Substitutions in a minibinder against quinol monooxygenase YgiN

The target is quinol monooxygenase YgiN from Microbulbifer: MDGYTVSVVFEANNDQVEEMEEVVKDVYLPSIRESGMREYRWYRSRQNPNTFLLFMTWDSQAAFQAHVNTPHIQKAEADFVSKGILVKPAPESYWQYIKP

The starting design is a helical minibinder of 94 residues: MSISEIVNKLIDEAYEKGGGKITVDDLIEAAKKAIDYYKKHGISPKEKAAKNLEVMLKDLKERYGMGEFNQRQLKLYAAYIRHEAKLLEEIAAQ

Modelled complex:
Amino acid sequence: MDGYTVSVVFEANNDQVEEMEEVVKDVYLPSIRESGMREYRWYRSRQNPNTFLLFMTWDSQAAFQAHVNTPHIQKAEADFVSKGILVKPAPESYWQYIKP
Amino acid sequence: MSISEIVNKLIDEAYEKGGGKITVDDLIEAAKKAIDYYKKHGISPKEKAAKNLEVMLKDLKERYGMGEFNQRQLKLYAAYIRHEAKLLEEIAAQ
Repeated sequence: MDGYTVSVVFEANNDQVEEMEEVVKDVYLPSIRESGMREYRWYRSRQNPNTFLLFMTWDSQAAFQAHVNTPHIQKAEADFVSKGILVKPAPESYWQYIKP
Repeated sequence: MSISEIVNKLIDEAYEKGGGKITVDDLIEAAKKAIDYYKKHGISPKEKAAKNLEVMLKDLKERYGMGEFNQRQLKLYAAYIRHEAKLLEEIAAQ
């Protein structure tokens, strides 16, 4: 019921926003087709045009770990480094659902 | 020894001593070596590689002791620091 929720903030280098958009496109469909995927949404910051938010919920922490190990995510991580897309490794935060 | 070789050696030795794990302190040391290099070689602090190294060093220091970095995140920092050091070396060779 509760799932395992992760947010990731990506800070693209100024001249790499189009490259970041390509990564978003490349990972989206394969990711939403993964077993245990509940929610997988990308957002652009309204305040910082180079900042992207990924907000996702998986059936479990194990499902999230499987997602990290998929070929499409492994390729995205390699591309981040080799193409210098991000300022730094994207920080991850882990969340628990609160039903008020 | 080139900066790329120095950084790679530091990271490789850290992994070996840590049994395949790396620490925040290991990454701080590697980042500092690359930063010292760009300053000594007159590379502009506005270069992308220099800016990224400074951001990473600040982030590592600020989050040190605040909570745990997991190994996946630390290994990503290692990969980024190696990459930026290689770019600094290429800039210096021009």

The site centers on a target loop containing L86, V87, K88 and P89, and on neighboring helical residues F80 and V81. Apart from the tip of K88, these side chains are nonpolar. Target N13, D15, E77 and E92 offer polar partners. The binder meets this surface mainly with helices 3 and 4. Every structure here is predicted, and every judgment of binding is computed from those structures rather than measured.

The first step is K21N, in a binder loop, and predicted affinity is essentially unchanged. Neither side chain makes a lasting contact with the target, which probably explains the indifference. The starting sequence remains the best design so far.

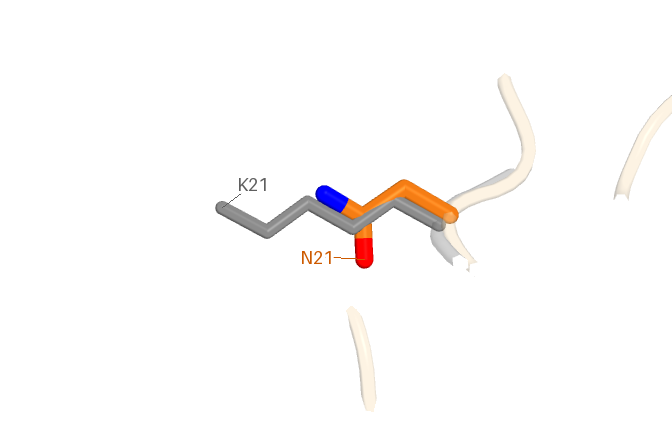
Binder substitution K21N, with the old side chain gray and the new one orange; target residues, blue in close-ups, are too distant to appear here. Only one of the repeated predictions is pictured each time, with dashes for its possible hydrogen bonds; the text follows the consensus of the predictions, so the two can differ.

Next, K48F and M56Q in helix 3 come with R72Y in helix 4, and predicted affinity decreases sharply. Originally, binder K48 forms a salt bridge with target D15, binder R72 forms one with target E92, and binder M56 rests against target K88 and P89. The variant cannot be placed reliably on the target. Losing both positive charges is a plausible cause, but no single substitution can be blamed.

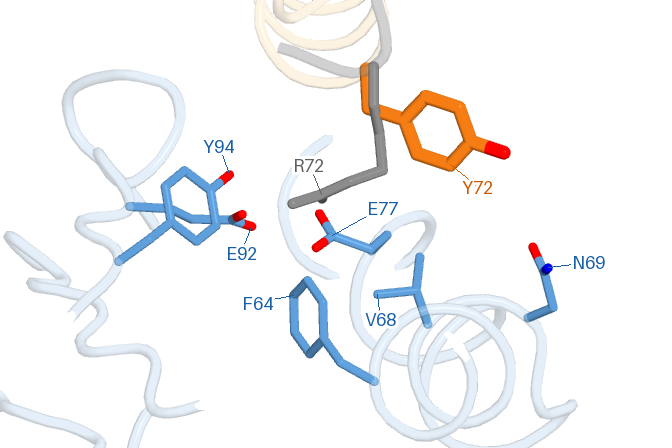
R72Y, overlaid on the earlier design's pose, with target V68, E77 and E92.

R72Q alone comes out behind in the prediction. The arginine lies against target V68 and pairs with E92, whereas the shorter, neutral glutamine only grazes target Q65 and V68. This suggests that reach and positive charge matter here.

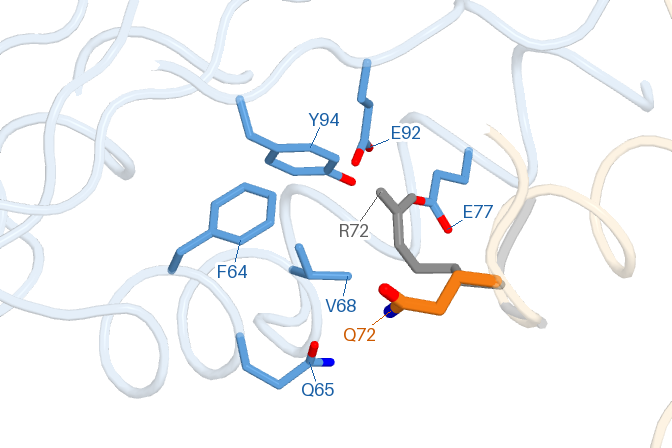
R72Q with target Q65, V68, E77 and E92.

Q73N, in helix 4, is disfavored by the calculation. The glutamine just brushes target E92 and Y94, while the asparagine meets target P91 and hydrogen bonds to the backbone of E92. Binder R72 also gains a salt bridge with target E77, and binder Y80 reaches target F80. These added contacts do not explain the loss.

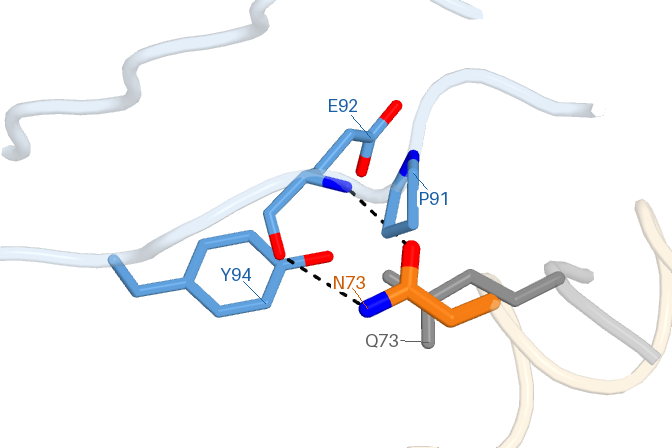
Q73N with target P91, E92 and Y94.

With Y77I, also in helix 4, predicted affinity decreases steeply. The tyrosine lies against target P89, and the isoleucine variant has no dependable placement. Aromatic faces pair well with proline rings, and a branched aliphatic side chain may be a poor stand-in.

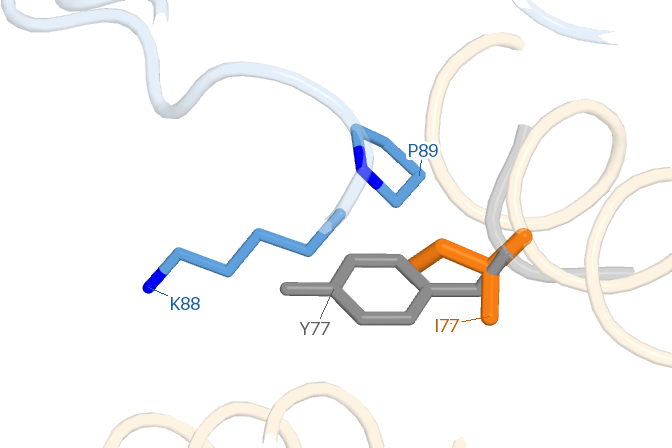
Y77I with target K88 and P89.

Y80F, a turn further along, comes out ahead in the prediction. The tyrosine contacts target V81, K88 and P89, and the phenylalanine keeps these while adding target F80 and L86. Binder R72 also gains a salt bridge with target E77. Removing the hydroxyl probably lets the ring settle more fully into the nonpolar patch. This variant becomes the best design so far.

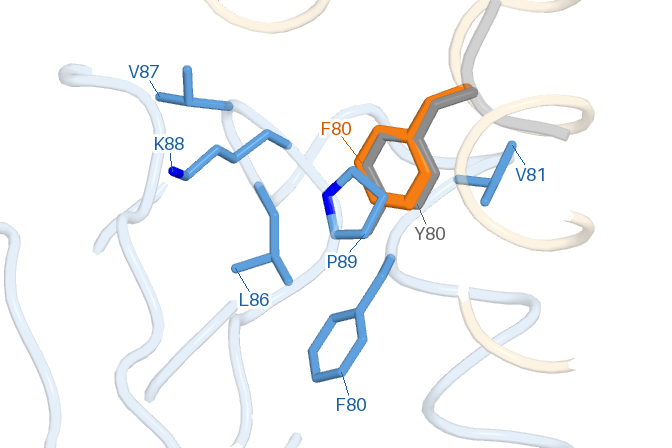
Y80F with target F80, V81, L86, K88 and P89.

On that background, Q73L decreases predicted affinity. Glancing contacts with target E92 and Y94 give way to equally faint ones with target P89 and A90. Glutamine is thus preferred to both asparagine and leucine, for reasons the contacts leave unclear.

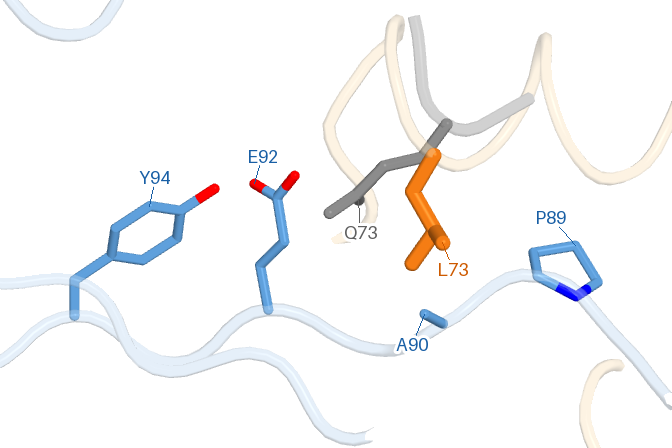
Q73L with target P89, A90, E92 and Y94.

The calculation favors the pair K48R and H83K. Like the lysine before it, binder R48 lies against target N13 and forms a salt bridge with D15. In helix 4, binder K83 keeps the histidine's contacts with target V81 and S82, but the hydrogen bond moves from the backbone of V81 to that of S82. The longer side chains may reach their partners more comfortably, though their contributions cannot be separated. Both are carried forward.

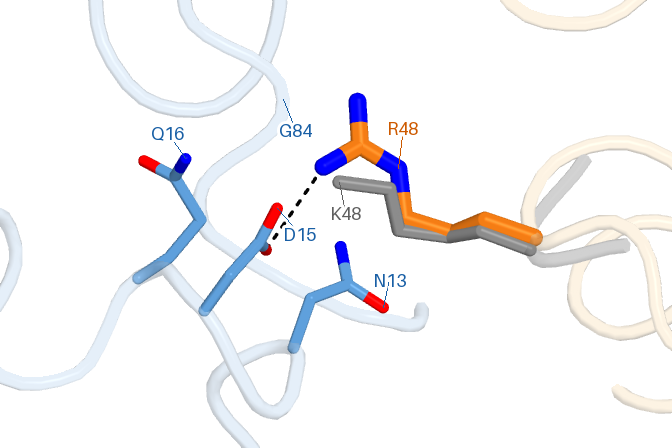
K48R with target N13, D15, Q16 and G84.

I6E in helix 1 comes with E84R and L87E in helix 4, and predicted affinity increases. None of the old side chains holds a contact with the target, nor does either new glutamate. Binder R84 only skims target V81, G84 and L86, and binder K83 loses its backbone hydrogen bond. The contacts do not account for the gain, which might reflect charge distribution or an effect within the binder. All three substitutions join the best design so far.

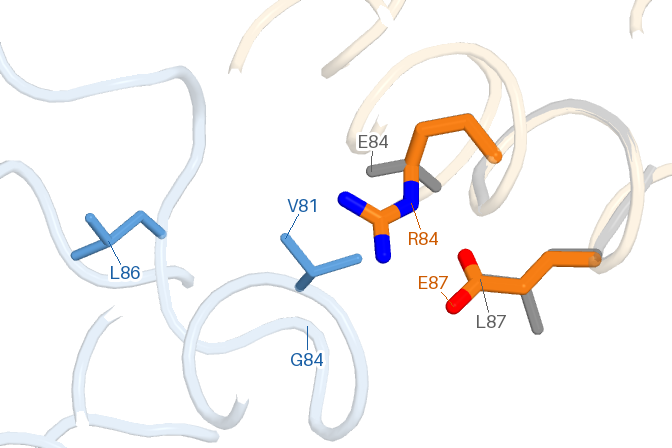
E84R and L87E with target V81, G84 and L86.

D59E in helix 3, combined with R72H and L76F in helix 4, comes out behind in the prediction. Binder E59 preserves the salt bridge with target K88, and binder F76 adds target V81 to the leucine's contacts with E77 and P89. Binder H72, however, scarcely reaches target E77 and E92, both salt-bridge partners of the arginine. That loss is a likely contributor, consistent with R72Q, although this step does not isolate it.

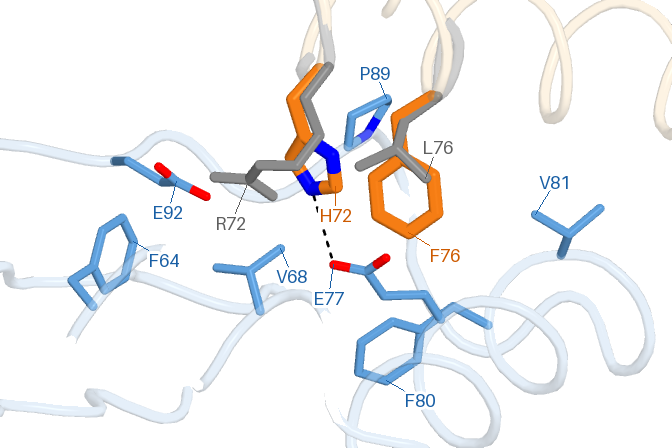
L76F and R72H with target V68, E77, V81, P89 and E92.

Together, R48Q, R72Y and F80L are disfavored by the calculation. Binder Q48 and Y72 hydrogen bond to target Q16 and E77, respectively, but the salt bridges of both arginines are gone. Binder L80 retains only target P89 from the phenylalanine's broad footprint. Lost charge pairing and thinner nonpolar packing could each contribute.

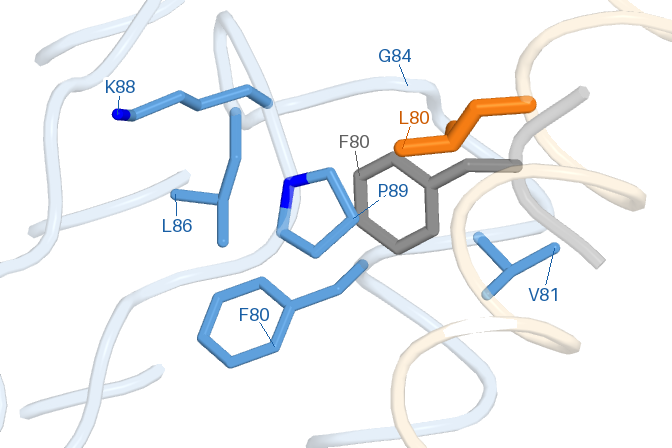
F80L with target F80, V81, L86, K88 and P89.

F80H comes out about level in the prediction. The histidine keeps target F80, V81 and P89 but gives up L86 and K88. Meanwhile, binder V55 reaches target K88, and binder R84 hydrogen bonds to the backbone of target V81. A compact aromatic ring seems adequate even when it is more polar, perhaps helped by these adjustments. The best design so far keeps its phenylalanine.

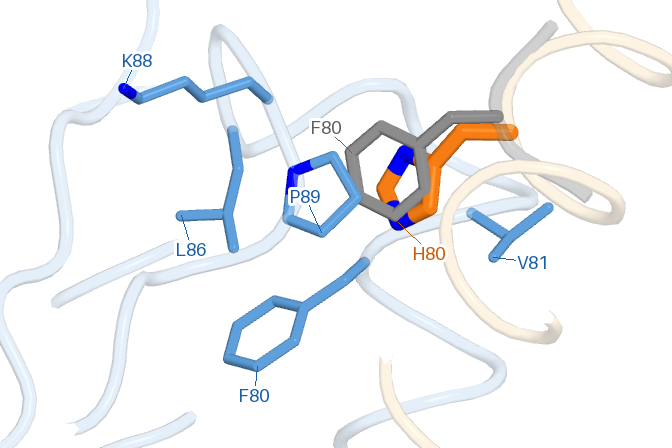
F80H with target F80, V81, L86, K88 and P89.

When L76K is paired with K83L, predicted affinity decreases. Binder K76 trades the leucine's packing against target E77 and P89 for salt bridges with target E77 and E92, while binder R72 loses its own bridge to E77. Binder L83 keeps target V81 but lets go of S82. The new lysine may compete with the arginine for acidic partners while sacrificing nonpolar contact, though either substitution could be responsible.

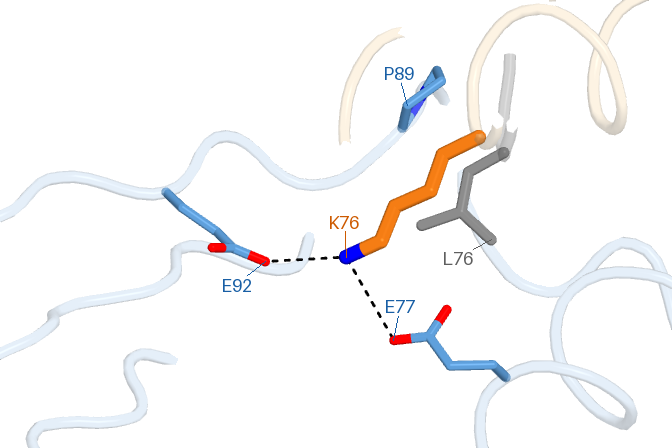
L76K with target E77, P89 and E92.

F80W falls far behind in the prediction. The tryptophan touches the same target residues as the phenylalanine, but the contacts of helix 3 change. Binder M56 loses target K88, and binder N52 exchanges its hydrogen bond to target N13 and its packing against V87 for a hydrogen bond to the V87 backbone. The larger ring system may fit only by disturbing the surrounding interface.

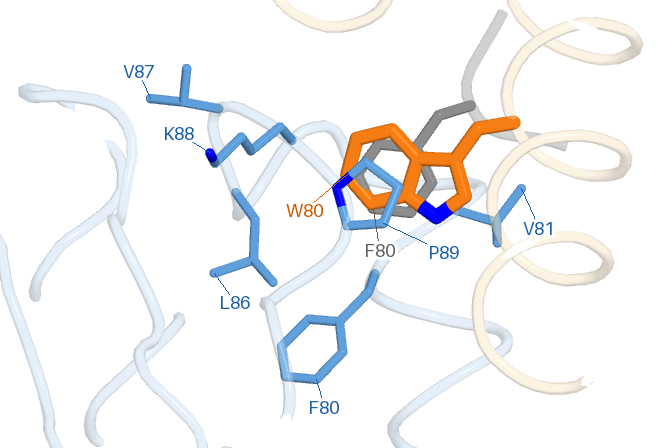
F80W with target F80, V81, L86, V87, K88 and P89.

Y77N with K83P is strongly disfavored by the calculation. Binder N77 still meets target P89, while binder P83 keeps target V81 and loses S82. Elsewhere, binder L76 loses target P89 and binder M56 loses target K88. Proline tends to disrupt a helix, and asparagine lacks the tyrosine's broad face, so either may unsettle helix 4.

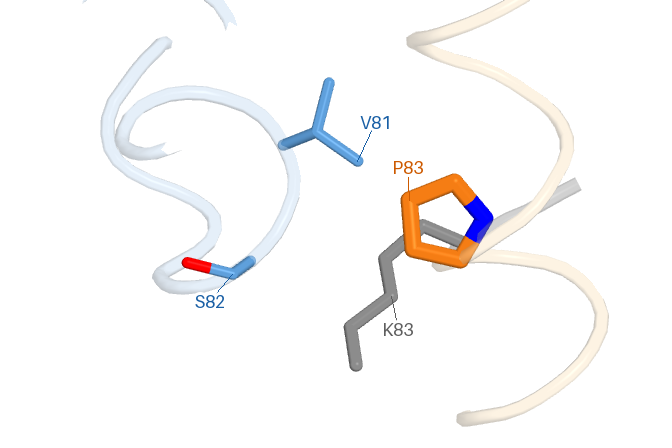
K83P with target V81 and S82.

V55P in helix 3, with L76A and A79I in helix 4, produces a large decrease in predicted affinity. Binder positions 55 and 79 keep their respective contacts with target V87 and V81. The small A76, however, loses target E77 and hardly reaches P89, and binder R72 loses its bridge to target E77. Reduced packing and a proline within a helix are both plausible causes.

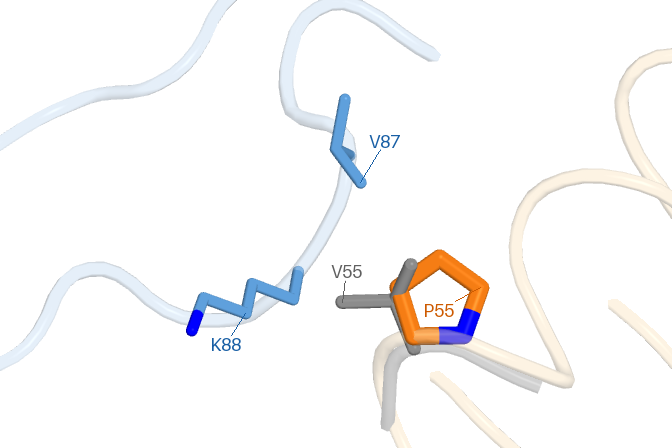
V55P with target V87 and K88.

F80Q comes out behind in the prediction. The glutamine hydrogen bonds to the backbone of target L86 but gives up the ring's packing across the nonpolar patch, and binder L76 loses target E77. The polar contact apparently does not repay the lost burial.

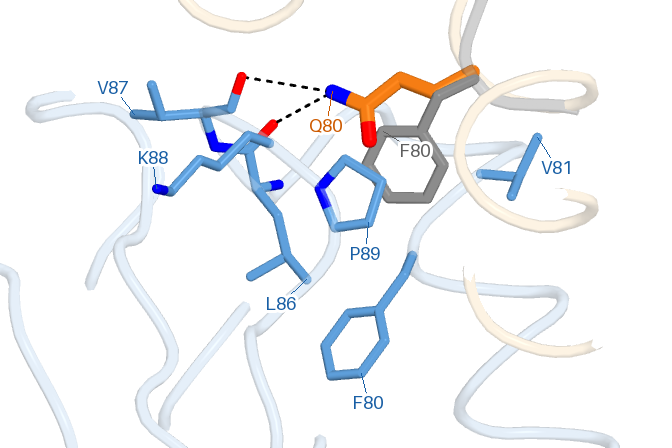
F80Q with target F80, V81, L86, K88 and P89.

The best design overall carries I6E, K48R, Y80F, H83K, E84R and L87E. It comes out far ahead of the start in the prediction, with a confidently modelled interface.

Its sequence is: MSISEEVNKLIDEAYEKGGGKITVDDLIEAAKKAIDYYKKHGISPKERAAKNLEVMLKDLKERYGMGEFNQRQLKLYAAFIRKRAKELEEIAAQ

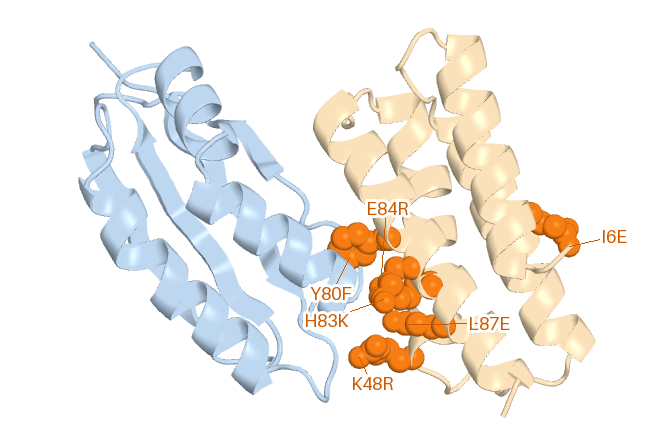
The final complex, with the target pale blue, the binder pale orange and the side chains that differ from the start as orange spheres.

Against this target, the predictions favor a compact aromatic ring at binder position 80, facing target F80, V81, L86, K88 and P89. Phenylalanine suits it and histidine does about as well, while tyrosine, glutamine and especially tryptophan fall behind. The favored design surrounds this ring with binder M56, L76 and Y77 against target P89, and replacing that tyrosine with isoleucine is very costly.

Among the polar contacts, the predictions favor arginine at binder position 72, paired with target E77 and E92, and glutamine at 73 despite its faint contacts. The best design also places binder R48 by target D15, binder D59 by target K88, and binder K83 against target V81 and S82, though these positions are varied only in combinations. Likewise, binder E6, R84 and E87 are supported only as a group. The calculation disfavors variants that strip the positive charge from position 72 or put a bulkier ring at 80 and, on the weaker evidence of combined substitutions, those that shrink or charge position 76 or place proline in the binding helices.